Nanobody against a DUF6957 domain-containing protein from Pseudoalteromonas: residue changes at the interface

Target, DUF6957 domain-containing protein from Pseudoalteromonas: MKLVTKLTDWAIVEVADADIGVRSKPLFLWGIVQEDQLGRYETGHYVCTSLIKSIAPTLMQVVTKSNNTYELSGSGQRIKVSIKEFEKLIEGYSPREISQLSSTTSLN

Starting binder, a nanobody, numbered straight along the chain: DVQLQESGGGLVQAGGSLRLSCAASGSISFDNVDGWWRQAPGKEREFVARILGGALILLADSVKGRFTISIDSAENTLALQMNRLKPEDTAVYYCFADDRREYWGQGTQVTVSS

Co-folded model of the target and the binder:
């Protein structure tokens, strides 16, 4: 049986890049650890993954470039962020916090 | 307890090329924030190149078009290809990985003669 990291409150993150030429739109996974069978993360901690390599919708599983498998629990969202916003996700900001910063600073 | 090990530095004439390699040991993966920084004598350490989430590449303006960063997942190595080298590129180059904590290599000297 393949060991997985189960995520809740998850988001598929599409990064738009105005300054870097990427031929395909890269997707990443963000979420809150519900259970980590690999023992890397504590429950309730955030994860921002490496590039998504494949998605198995029937199994609700995502495999990343680092060959880790994540199981998606409950509902989630798909978000589109800038590279600078993606850097904030890596640093520990949540999608909600990114959205609040955008609303506060005006969307011009 | 060496966690990141650089190789490939040396002396090269201006216009030449070098390829730096950084091998990670243990459980370190190049899948979060990884890259290269450099420090010339009498200067602060400066950003050269980084790769986010194993995919998104950022280069300093001074090296765009000349340097390329890549990850070899099979060898667990981070590479910096440096082309059209200039004397201003002379520095100690440091490999960097942020995989749950920050890791730095010991540095490798690159010297570009005119």
């Amino acid at each position: 049986m393949k060991l997985v990291t189960k995520l809740t409150d998850w988001a598929i993150v599409e990064v738009a890049d105005a300054d870097i030429g990427v031929r395909s739109k890269p997707l990443f996974l963000w979420g809150i650890v519900q259970e980590d069978q690999l023992g890397r993360y504590e429950t309730g901690h955030y994860v921002c993954t490496s590039l998504i390599k494949s998605i198995a919708p029937t199994l609700m599983q995502v495999v990343t470039k680092s060959n880790n498998t994540y199981e998606l629990s409950g509902s989630g969202q798909r978000i589109k962020v800038s590279i600078k916003e993606f850097e904030k996700l890596i640093e520990g900001y949540s999608p909600r916090e990114i959205s609040q910063l955008s609303s506060t600073t005006s969307l011009n | 307890d060496v966690q990141l090990q650089e190789s490939g530095g040396g002396l090269v004439q201006a216009g030449g090329s070098l390829r730096l390699s950084c091998a990670a040991s243990g459980s370190i993966s190049f899948d979060n924030v990884d890259g290269w920084w450099r420090q010339a004598p009498g200067k602060e350490r400066e950003f050269v190149a980084r790769i986010l989430g194993g995919a998104l590449i950022l280069l300093a303006d001074s090296v765009k078009g000349r340097f390329t960063i890549s990850i070899d997942s099979a060898e667990n190595t981070l590479a910096l290809q440096m082309n059209r080298l200039k004397p201003e590129d002379t520095a100690v180059y440091y490999c960097f990985a942020d995989d749950r904590r920050e890791y730095w290599g010991q540095g490798t000297q690159v010297t570009v003669s005119s």

The structures and the effects on binding described here are all computed, not measured: they are plausible predictions from a structural model that nobody has verified.

1. The first variant combined two replacements in CDR2, arginine 50 to asparagine and alanine 55 to glycine. In the parent, here the starting nanobody, Arg50 formed a salt bridge with the target's Glu87, and Ala55 sat against the target's Leu51. The pair is predicted to be harmful, and the parent stayed as it was. The model gave no reliable placement for this variant, so its new contacts can't be described. A likely factor is charge: asparagine is neutral and cannot form a salt bridge with Glu87.

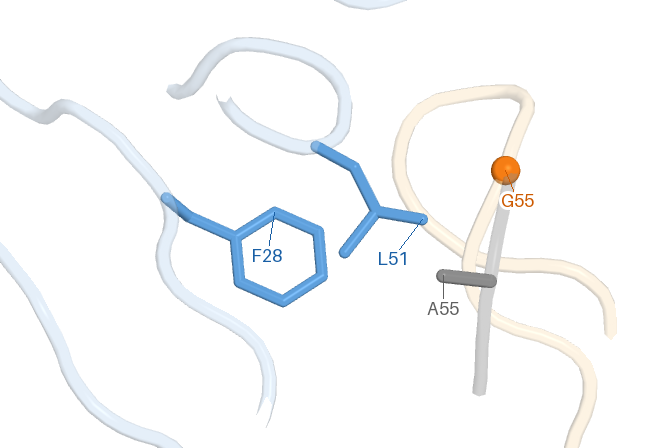
Close-up of alanine 55 to glycine with the target's Phe28 and Leu51; the old side chain is gray, the new one orange and the target's residues blue. Only one of the repeated predictions is pictured each time, with dashes for its possible hydrogen bonds; the text follows the consensus of the predictions, so the two can differ.

2. The next variant carried leucine 56 to methionine in CDR2 and aspartate 98 to lysine in CDR3. Leu56 lay in a greasy area formed by the target's Val15, Pro26, Phe28 and Phe86, while Asp98 had no lasting contact with the target. By the model, this variant is more likely to bind, and both replacements were carried forward. Met56 kept Val15, Phe28 and Phe86 and exchanged Pro26 for Ala18. Lys98 still touched nothing steadily. Elsewhere, the binder's Asn32 gained a side-chain hydrogen bond to the backbone of the target's Cys48 and a contact with Ile90. The contacts don't show which replacement mattered more.

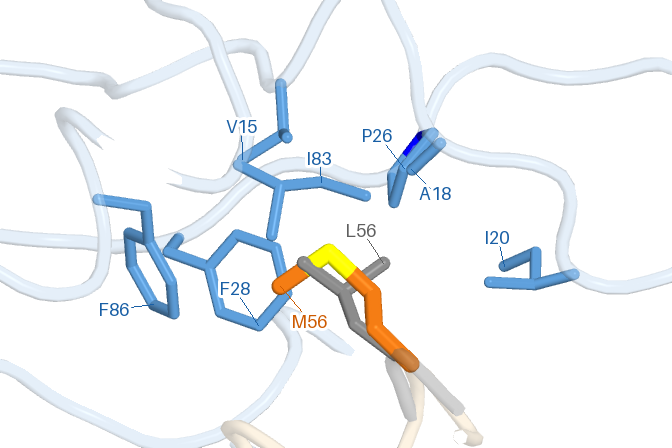
Close-up of leucine 56 to methionine with the target's Val15, Ala18, Ile20, Pro26, Phe28, Ile83 and Phe86.

3. Three replacements came together here: glycine 53 to isoleucine, alanine 55 to glycine and arginine 100 to methionine. In the parent, Gly53 shared a backbone-to-backbone hydrogen bond with the target's Leu51, Ala55 rested on that same leucine, and Arg100, in CDR3, lay against the target's Tyr41. The modelled interface deteriorates badly, and none of the three was kept. With no dependable pose for the variant, the loss can't be assigned to any one of them.

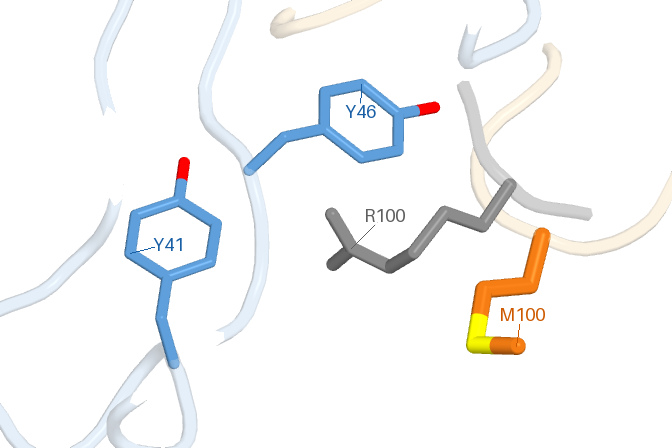
Close-up of arginine 100 to methionine, with the variant laid onto the earlier design's pose, beside the target's Tyr41 and Tyr46.

4. This variant took valine 33 to threonine in CDR1, glycine 53 to alanine and arginine 100 to leucine. Val33 contacted the target's Ile90; Gly53 and Arg100 had the same partners as before, Leu51 and Tyr41. The combination is predicted to be strongly deleterious, so the parent was unchanged. Again the model offered no trustworthy arrangement. One plausible contributor is polarity: threonine is about the size of valine but puts a hydroxyl group where a purely greasy side chain had met Ile90.

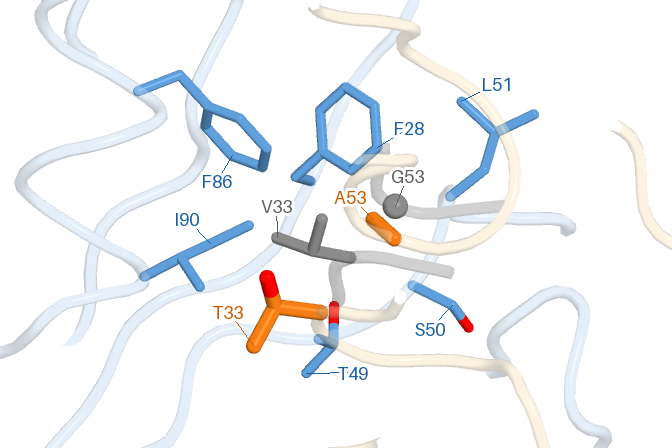
Close-up of glycine 53 to alanine and valine 33 to threonine with the target's Phe28, Thr49, Ser50, Leu51, Phe86 and Ile90.

5. Next, both neighboring glycines of CDR2 were changed, glycine 53 to serine and glycine 54 to serine. Each contributed through its backbone, Gly53 to the backbone of the target's Leu51 and Gly54 to the target's Lys65. The variant is predicted to bind far more weakly, and both glycines stayed. Its pose was too uncertain to read. Serine has a backbone too, so the lost contacts alone don't explain the size of the drop.

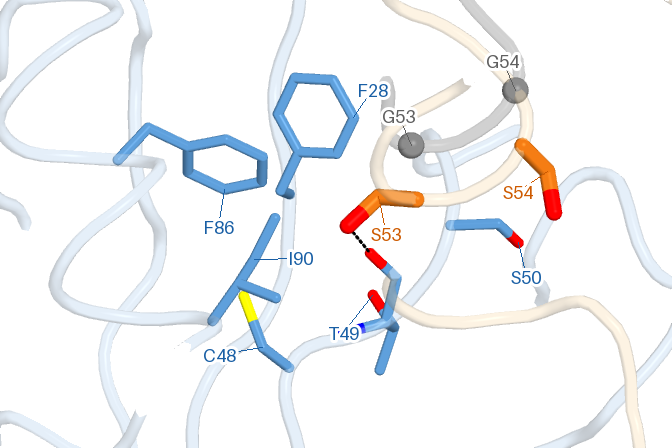
Close-up of glycine 53 to serine and glycine 54 to serine with the target's Phe28, Cys48, Thr49, Ser50, Phe86 and Ile90.

6. Here valine 33 became arginine, leucine 52 became phenylalanine and arginine 100 became tyrosine. Val33 met the target's Ile90, Leu52 covered Phe86 and Glu87, and Arg100 touched Tyr41. By the model, the variant is much less likely to bind, and the parent stood. No new contacts could be assigned with confidence. Arginine at 33 probably suits the site poorly, being much bulkier than valine and charged where the partner is greasy, but the other two changes may have contributed.

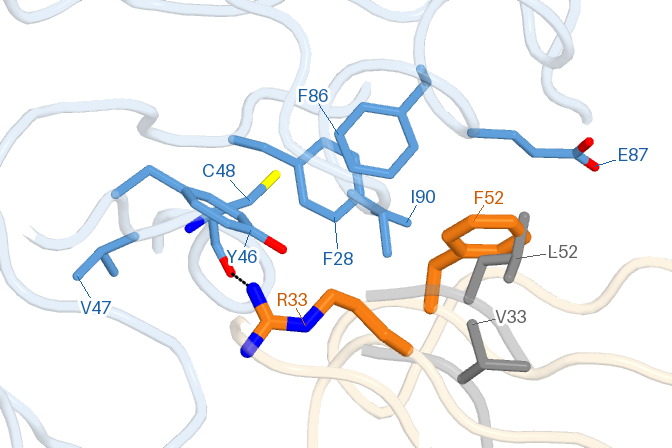
Close-up of leucine 52 to phenylalanine and valine 33 to arginine with the target's Phe28, Tyr46, Val47, Cys48, Phe86, Glu87 and Ile90.

7. This variant paired methionine 56 to isoleucine with arginine 100 to glycine. Met56 touched the target's Val15, Ala18, Phe28 and Phe86; Arg100 lay on Tyr41. The prediction is neutral, and neither replacement was carried forward. Ile56 held all of the methionine's contacts and added Pro26 and Ile83, while Gly100 lost Tyr41. The binder's Leu52 gained Ile90 and its Leu58 gained Ile83, but Asn32 let go of Ile90. Gains and losses may roughly cancel.

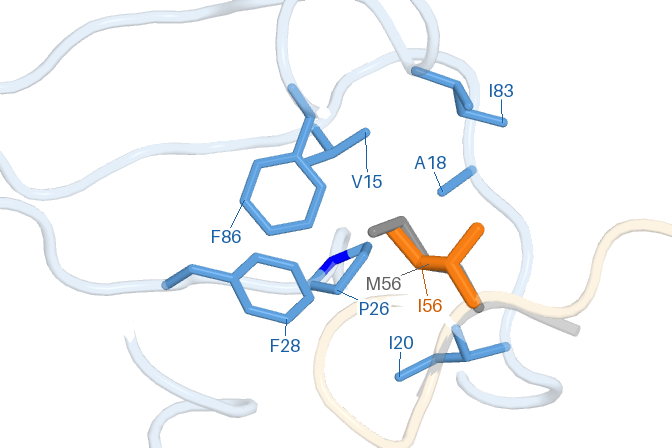
Close-up of methionine 56 to isoleucine with the target's Val15, Ala18, Ile20, Pro26, Phe28, Ile83 and Phe86.

8. Aspartate 31 to histidine, arginine 50 to methionine and glycine 54 to valine were tried together. Asp31 sat against the target's Ser50 and hydrogen-bonded to Ser66, Arg50 held its salt bridge with Glu87, and the backbone of Gly54 bonded to Lys65. The result is predicted to be very harmful, so all three were dropped. The variant's pose was not reliable. Methionine is uncharged, so the lost salt bridge with Glu87 is a reasonable partial explanation.

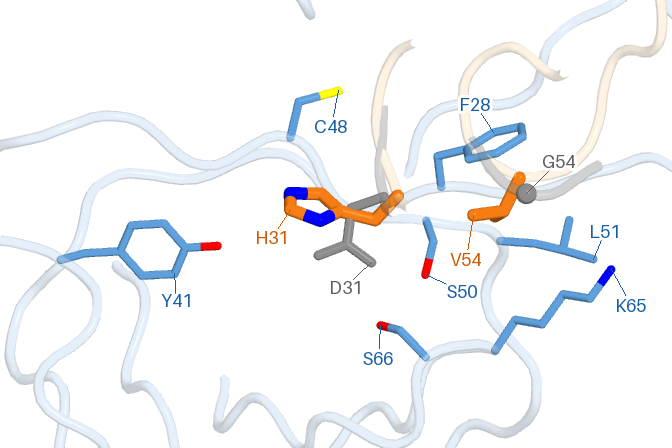
Close-up of aspartate 31 to histidine and glycine 54 to valine, with the variant laid onto the earlier design's pose, beside the target's Phe28, Tyr41, Cys48, Ser50, Leu51, Lys65 and Ser66.

9. Two tyrosines were introduced, arginine 50 to tyrosine and leucine 52 to tyrosine. The parent's Arg50 paired with the target's Glu87, and its Leu52 covered Phe86 and Glu87. The modelled interface deteriorates sharply, and the parent kept both original residues. The new contacts could not be resolved. Tyrosine may be able to touch Glu87, but it lacks the positive charge needed to balance it.

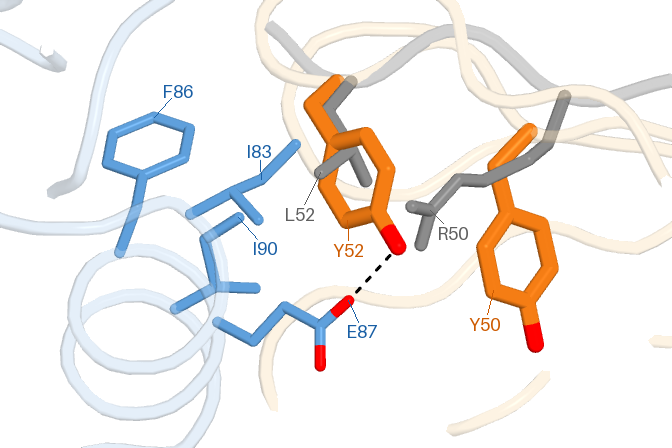
Close-up of leucine 52 to tyrosine and arginine 50 to tyrosine with the target's Ile83, Phe86, Glu87 and Ile90.

10. Glycine 53 to methionine was combined with methionine 56 to isoleucine. Gly53 had only its backbone bond to the target's Leu51, while Met56 touched Val15, Ala18, Phe28 and Phe86. The variant is predicted to bind more tightly, and both replacements joined the parent. Met53 now reached Phe28, Thr49, Phe86 and Ile90, and Ile56 added Pro26 and Ile83. In exchange, the hydrogen bonds made by Gly53, Asp31, Asn32 and Gly54 disappeared. The added greasy contact probably outweighed them, though the share due to each replacement is unknown.

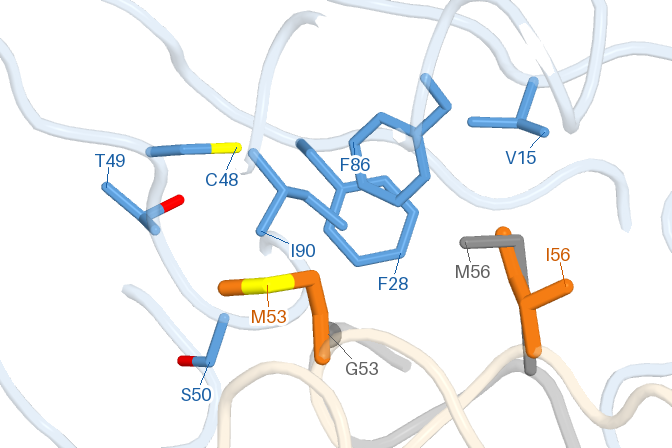
Close-up of methionine 56 to isoleucine and glycine 53 to methionine with the target's Val15, Phe28, Cys48, Thr49, Ser50, Phe86 and Ile90.

11. Valine 33 to alanine was paired with leucine 58 to glutamate. Val33 met the target's Ile90 and Leu58 met Ile83. This is predicted to be strongly deleterious, and the parent was retained. The model did not settle on a credible pose. Alanine's smaller side chain offers less greasy surface to Ile90, which may be part of the cause; the effect of Glu58 can't be separated.

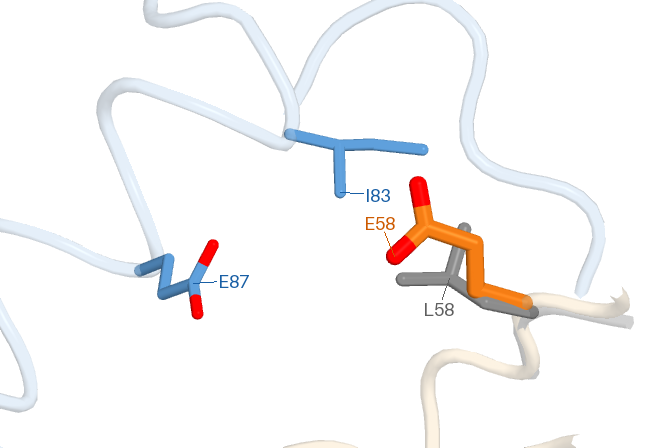
Close-up of leucine 58 to glutamate with the target's Ile83 and Glu87.

12. Alanine 55 to isoleucine came with isoleucine 56 to leucine. Ala55 touched the target's Phe28, and Ile56 filled the area lined by Val15, Ala18, Pro26, Phe28, Ile83 and Phe86. The pair is predicted to be harmful, and neither was kept. Ile55 added Ile20, but Leu56 lost Ala18 and the binder's Leu52 lost Phe86. Extra bulk at 55 seems to have shifted greasy contacts around more than it added to them.

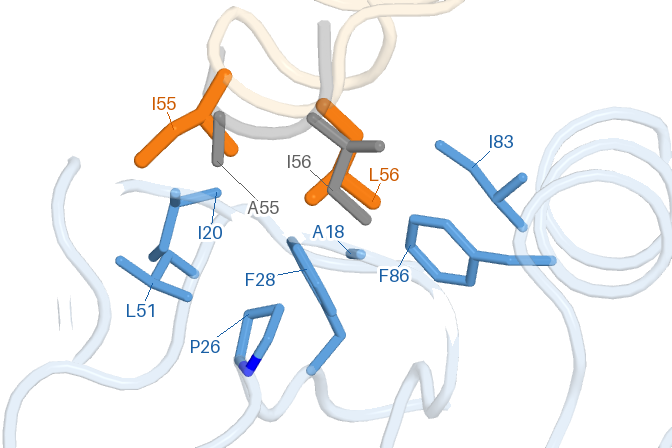
Close-up of isoleucine 56 to leucine and alanine 55 to isoleucine with the target's Ala18, Ile20, Pro26, Phe28, Leu51, Ile83 and Phe86.

13. In CDR1, asparagine 32 was changed to arginine and valine 33 to isoleucine. Asn32 only brushed the target's Ile90, and Val33 sat against the same residue. By the model, the variant is more likely to bind, and both replacements were carried forward. Arg32 lay on Ile90 and its side chain hydrogen-bonded to Tyr46 and to the backbone of Ile90; Ile33 kept Ile90 and added Glu91. A longer polar side chain beside a larger greasy one plausibly explains the gain, without showing which counted more.

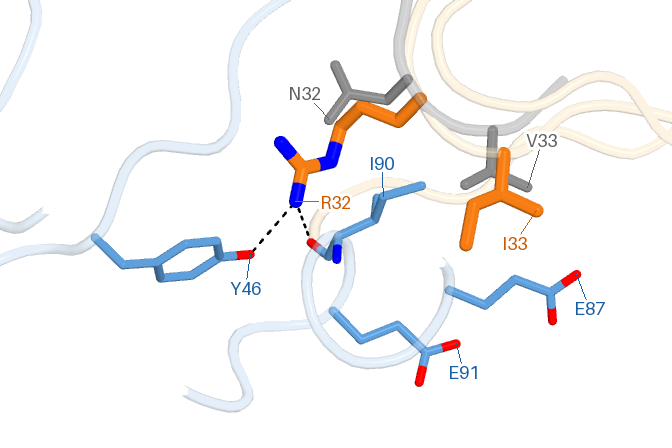
Close-up of valine 33 to isoleucine and asparagine 32 to arginine with the target's Tyr46, Glu87, Ile90 and Glu91.

14. The next variant changed arginine 32 to valine and leucine 52 to glutamate. Arg32 had the hydrogen bonds and Ile90 contact just described, and Leu52 covered the target's Phe86 and Glu87. It is predicted to bind far more weakly, so the parent kept both residues. No usable pose emerged. Glutamate at 52 would bring a negative charge close to the target's own Glu87, a likely source of repulsion, while valine's side chain cannot hydrogen-bond.

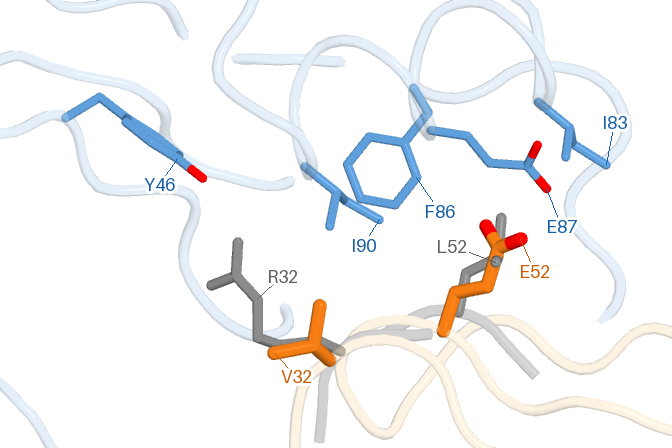
Close-up of leucine 52 to glutamate and arginine 32 to valine with the target's Tyr46, Ile83, Phe86, Glu87 and Ile90.

15. Three replacements were combined: glycine 54 to glutamate, leucine 58 to aspartate and arginine 100 to glycine. By now only Leu58 of these had a steady contact, with the target's Ile83. The combination is predicted to be beneficial, and all three entered the parent. Asp58 still touched Ile83, Glu54 and Gly100 touched nothing steadily, and the binder's Leu52 gained Ile90. That small change hardly accounts for the improvement, and the contacts don't say which replacement produced it.

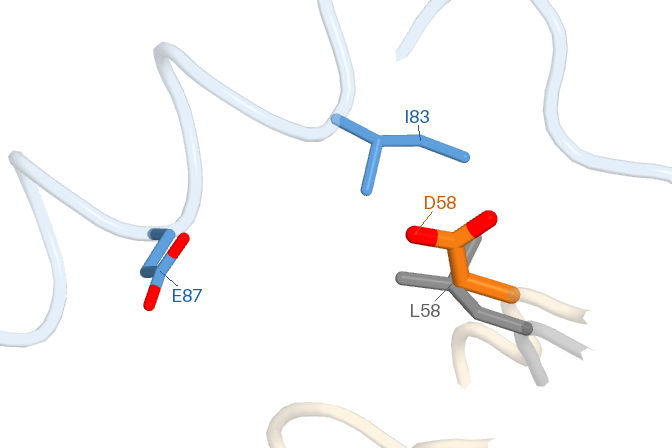
Close-up of leucine 58 to aspartate with the target's Ile83 and Glu87.

16. Leucine 52 to tyrosine, isoleucine 57 to glycine and aspartate 58 to isoleucine were made together. Leu52 lay over the target's Phe86, Glu87 and Ile90; Ile57 grazed Ile83, and Asp58 rested on it. The variant is less likely to bind, by the model, and the parent was unchanged. Tyr52 kept its partners and added Ile83, and Ile58 kept Ile83, but Gly57 touched nothing. The binder's Arg50 also lost its salt bridge with Glu87, which probably cost more than the extra contact gained.

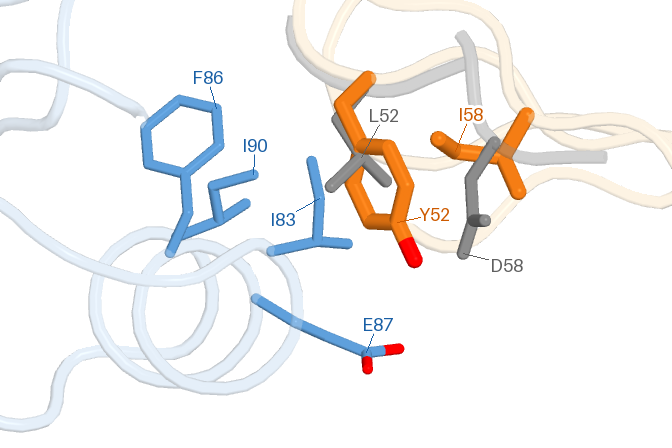
Close-up of leucine 52 to tyrosine and aspartate 58 to isoleucine with the target's Ile83, Phe86, Glu87 and Ile90.

17. This variant held isoleucine 33 to leucine, arginine 50 to tyrosine and leucine 52 to methionine. Ile33 touched the target's Ile90 and Glu91, Arg50 was paired with Glu87, and Leu52 covered Phe86, Glu87 and Ile90. The prediction is severely harmful, and nothing was carried forward. Met52 kept every partner, but Leu33 traded Ile90 for Glu87, and Ala55 lost Phe28. Tyr50 touched Glu87 without a charge to offset it, a likely part of the loss.

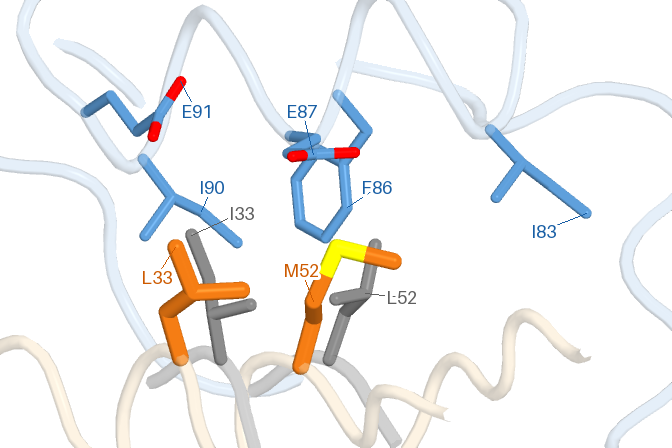
Close-up of leucine 52 to methionine and isoleucine 33 to leucine with the target's Ile83, Phe86, Glu87, Ile90 and Glu91.

18. Serine 29 to threonine was joined by methionine 53 to arginine. Ser29 had no steady contact; Met53 covered the target's Phe28, Thr49, Phe86 and Ile90. The change is predicted to be harmless but no improvement, so the parent kept Ser29 and Met53. Thr29 stayed clear of the target. Arg53 lay against Phe28, Ser50, Phe86 and Ile90, and its side chain hydrogen-bonded to the backbone of Cys48 and Thr49. Polar bonds may have made up for the lost greasy character.

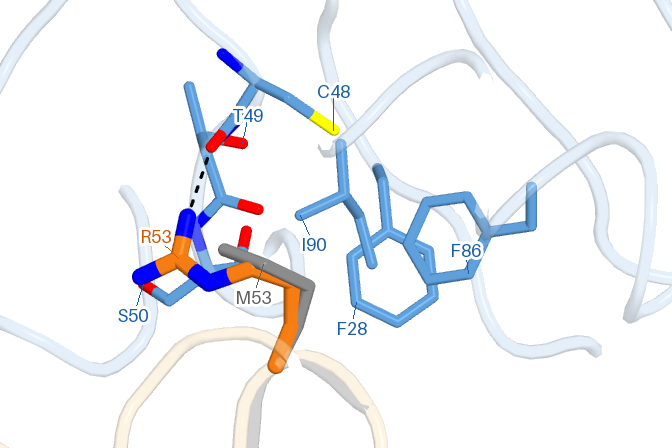
Close-up of methionine 53 to arginine with the target's Phe28, Cys48, Thr49, Ser50, Phe86 and Ile90.

19. Aspartate 31 to asparagine was combined with alanine 55 to valine. Asp31 no longer had a steady partner, and Ala55 touched the target's Phe28. The model sees essentially no difference, and neither replacement was adopted. Asn31 also lacked a steady contact, while Val55 kept Phe28 and added Leu51. That extra contact brought no visible benefit.

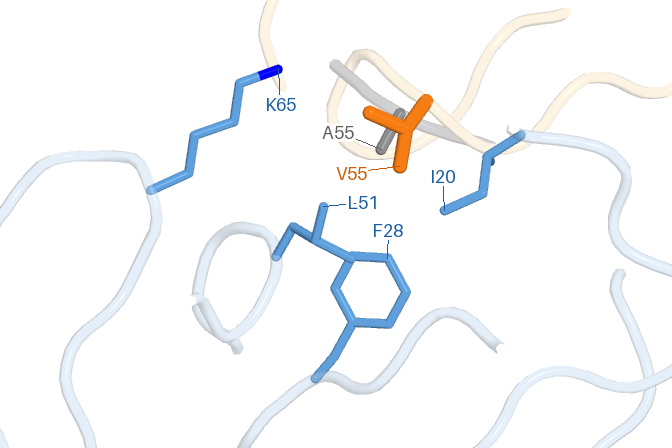
Close-up of alanine 55 to valine with the target's Ile20, Phe28, Leu51 and Lys65.

The best design overall is therefore the parent left by the fifteenth variant, with Arg32, Ile33, Met53, Glu54, Ile56, Asp58, Lys98 and Gly100 in place of the starting residues. It is predicted to bind much more tightly than the starting nanobody. Its sequence is: DVQLQESGGGLVQAGGSLRLSCAASGSISFDRIDGWWRQAPGKEREFVARILMEAIIDLADSVKGRFTISIDSAENTLALQMNRLKPEDTAVYYCFAKDGREYWGQGTQVTVSS

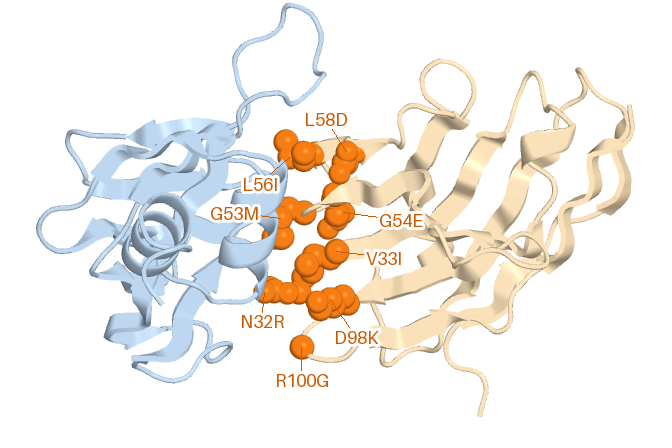
The whole final complex, with the target in pale blue, the binder in pale orange and the side chains that differ from the start as orange spheres.

What this target wants, as far as the predictions go, is a greasy binder surface edged with positive charge. The greasy part faces the target's Val15, Phe28, Ile83, Phe86 and Ile90. Position 56 favors isoleucine, or methionine as a second choice; the return to leucine came in a losing pair. Position 53 favors a long side chain that spans Phe28, Phe86 and Ile90: methionine served well and arginine about equally, while serine, alanine and isoleucine appeared only in losing combinations. Leucine is the safest choice at 52, since every variant that replaced it did worse, though never as a lone change. At 33, isoleucine looks best against Ile90, and threonine, alanine, arginine and leucine are better avoided.

The charged part faces the target's Glu87 and Glu91. Arginine at 50 is the clearest requirement: every variant that put a neutral residue there lost, always alongside other changes. Lysine at 98 forms a salt bridge with Glu91 in the final model, and arginine at 32 adds hydrogen bonds to Tyr46 and the backbone of Ile90. A negative charge at 52, close to Glu87, is best avoided.

Position 55 favors a small residue: alanine works and valine is tolerated, whereas glycine and isoleucine appeared in losing variants. Aspartate is acceptable at 58. Positions 54 and 100 make no steady contact in the final model, so their glutamate and glycine are choices that went along with an improvement, not proven causes of it.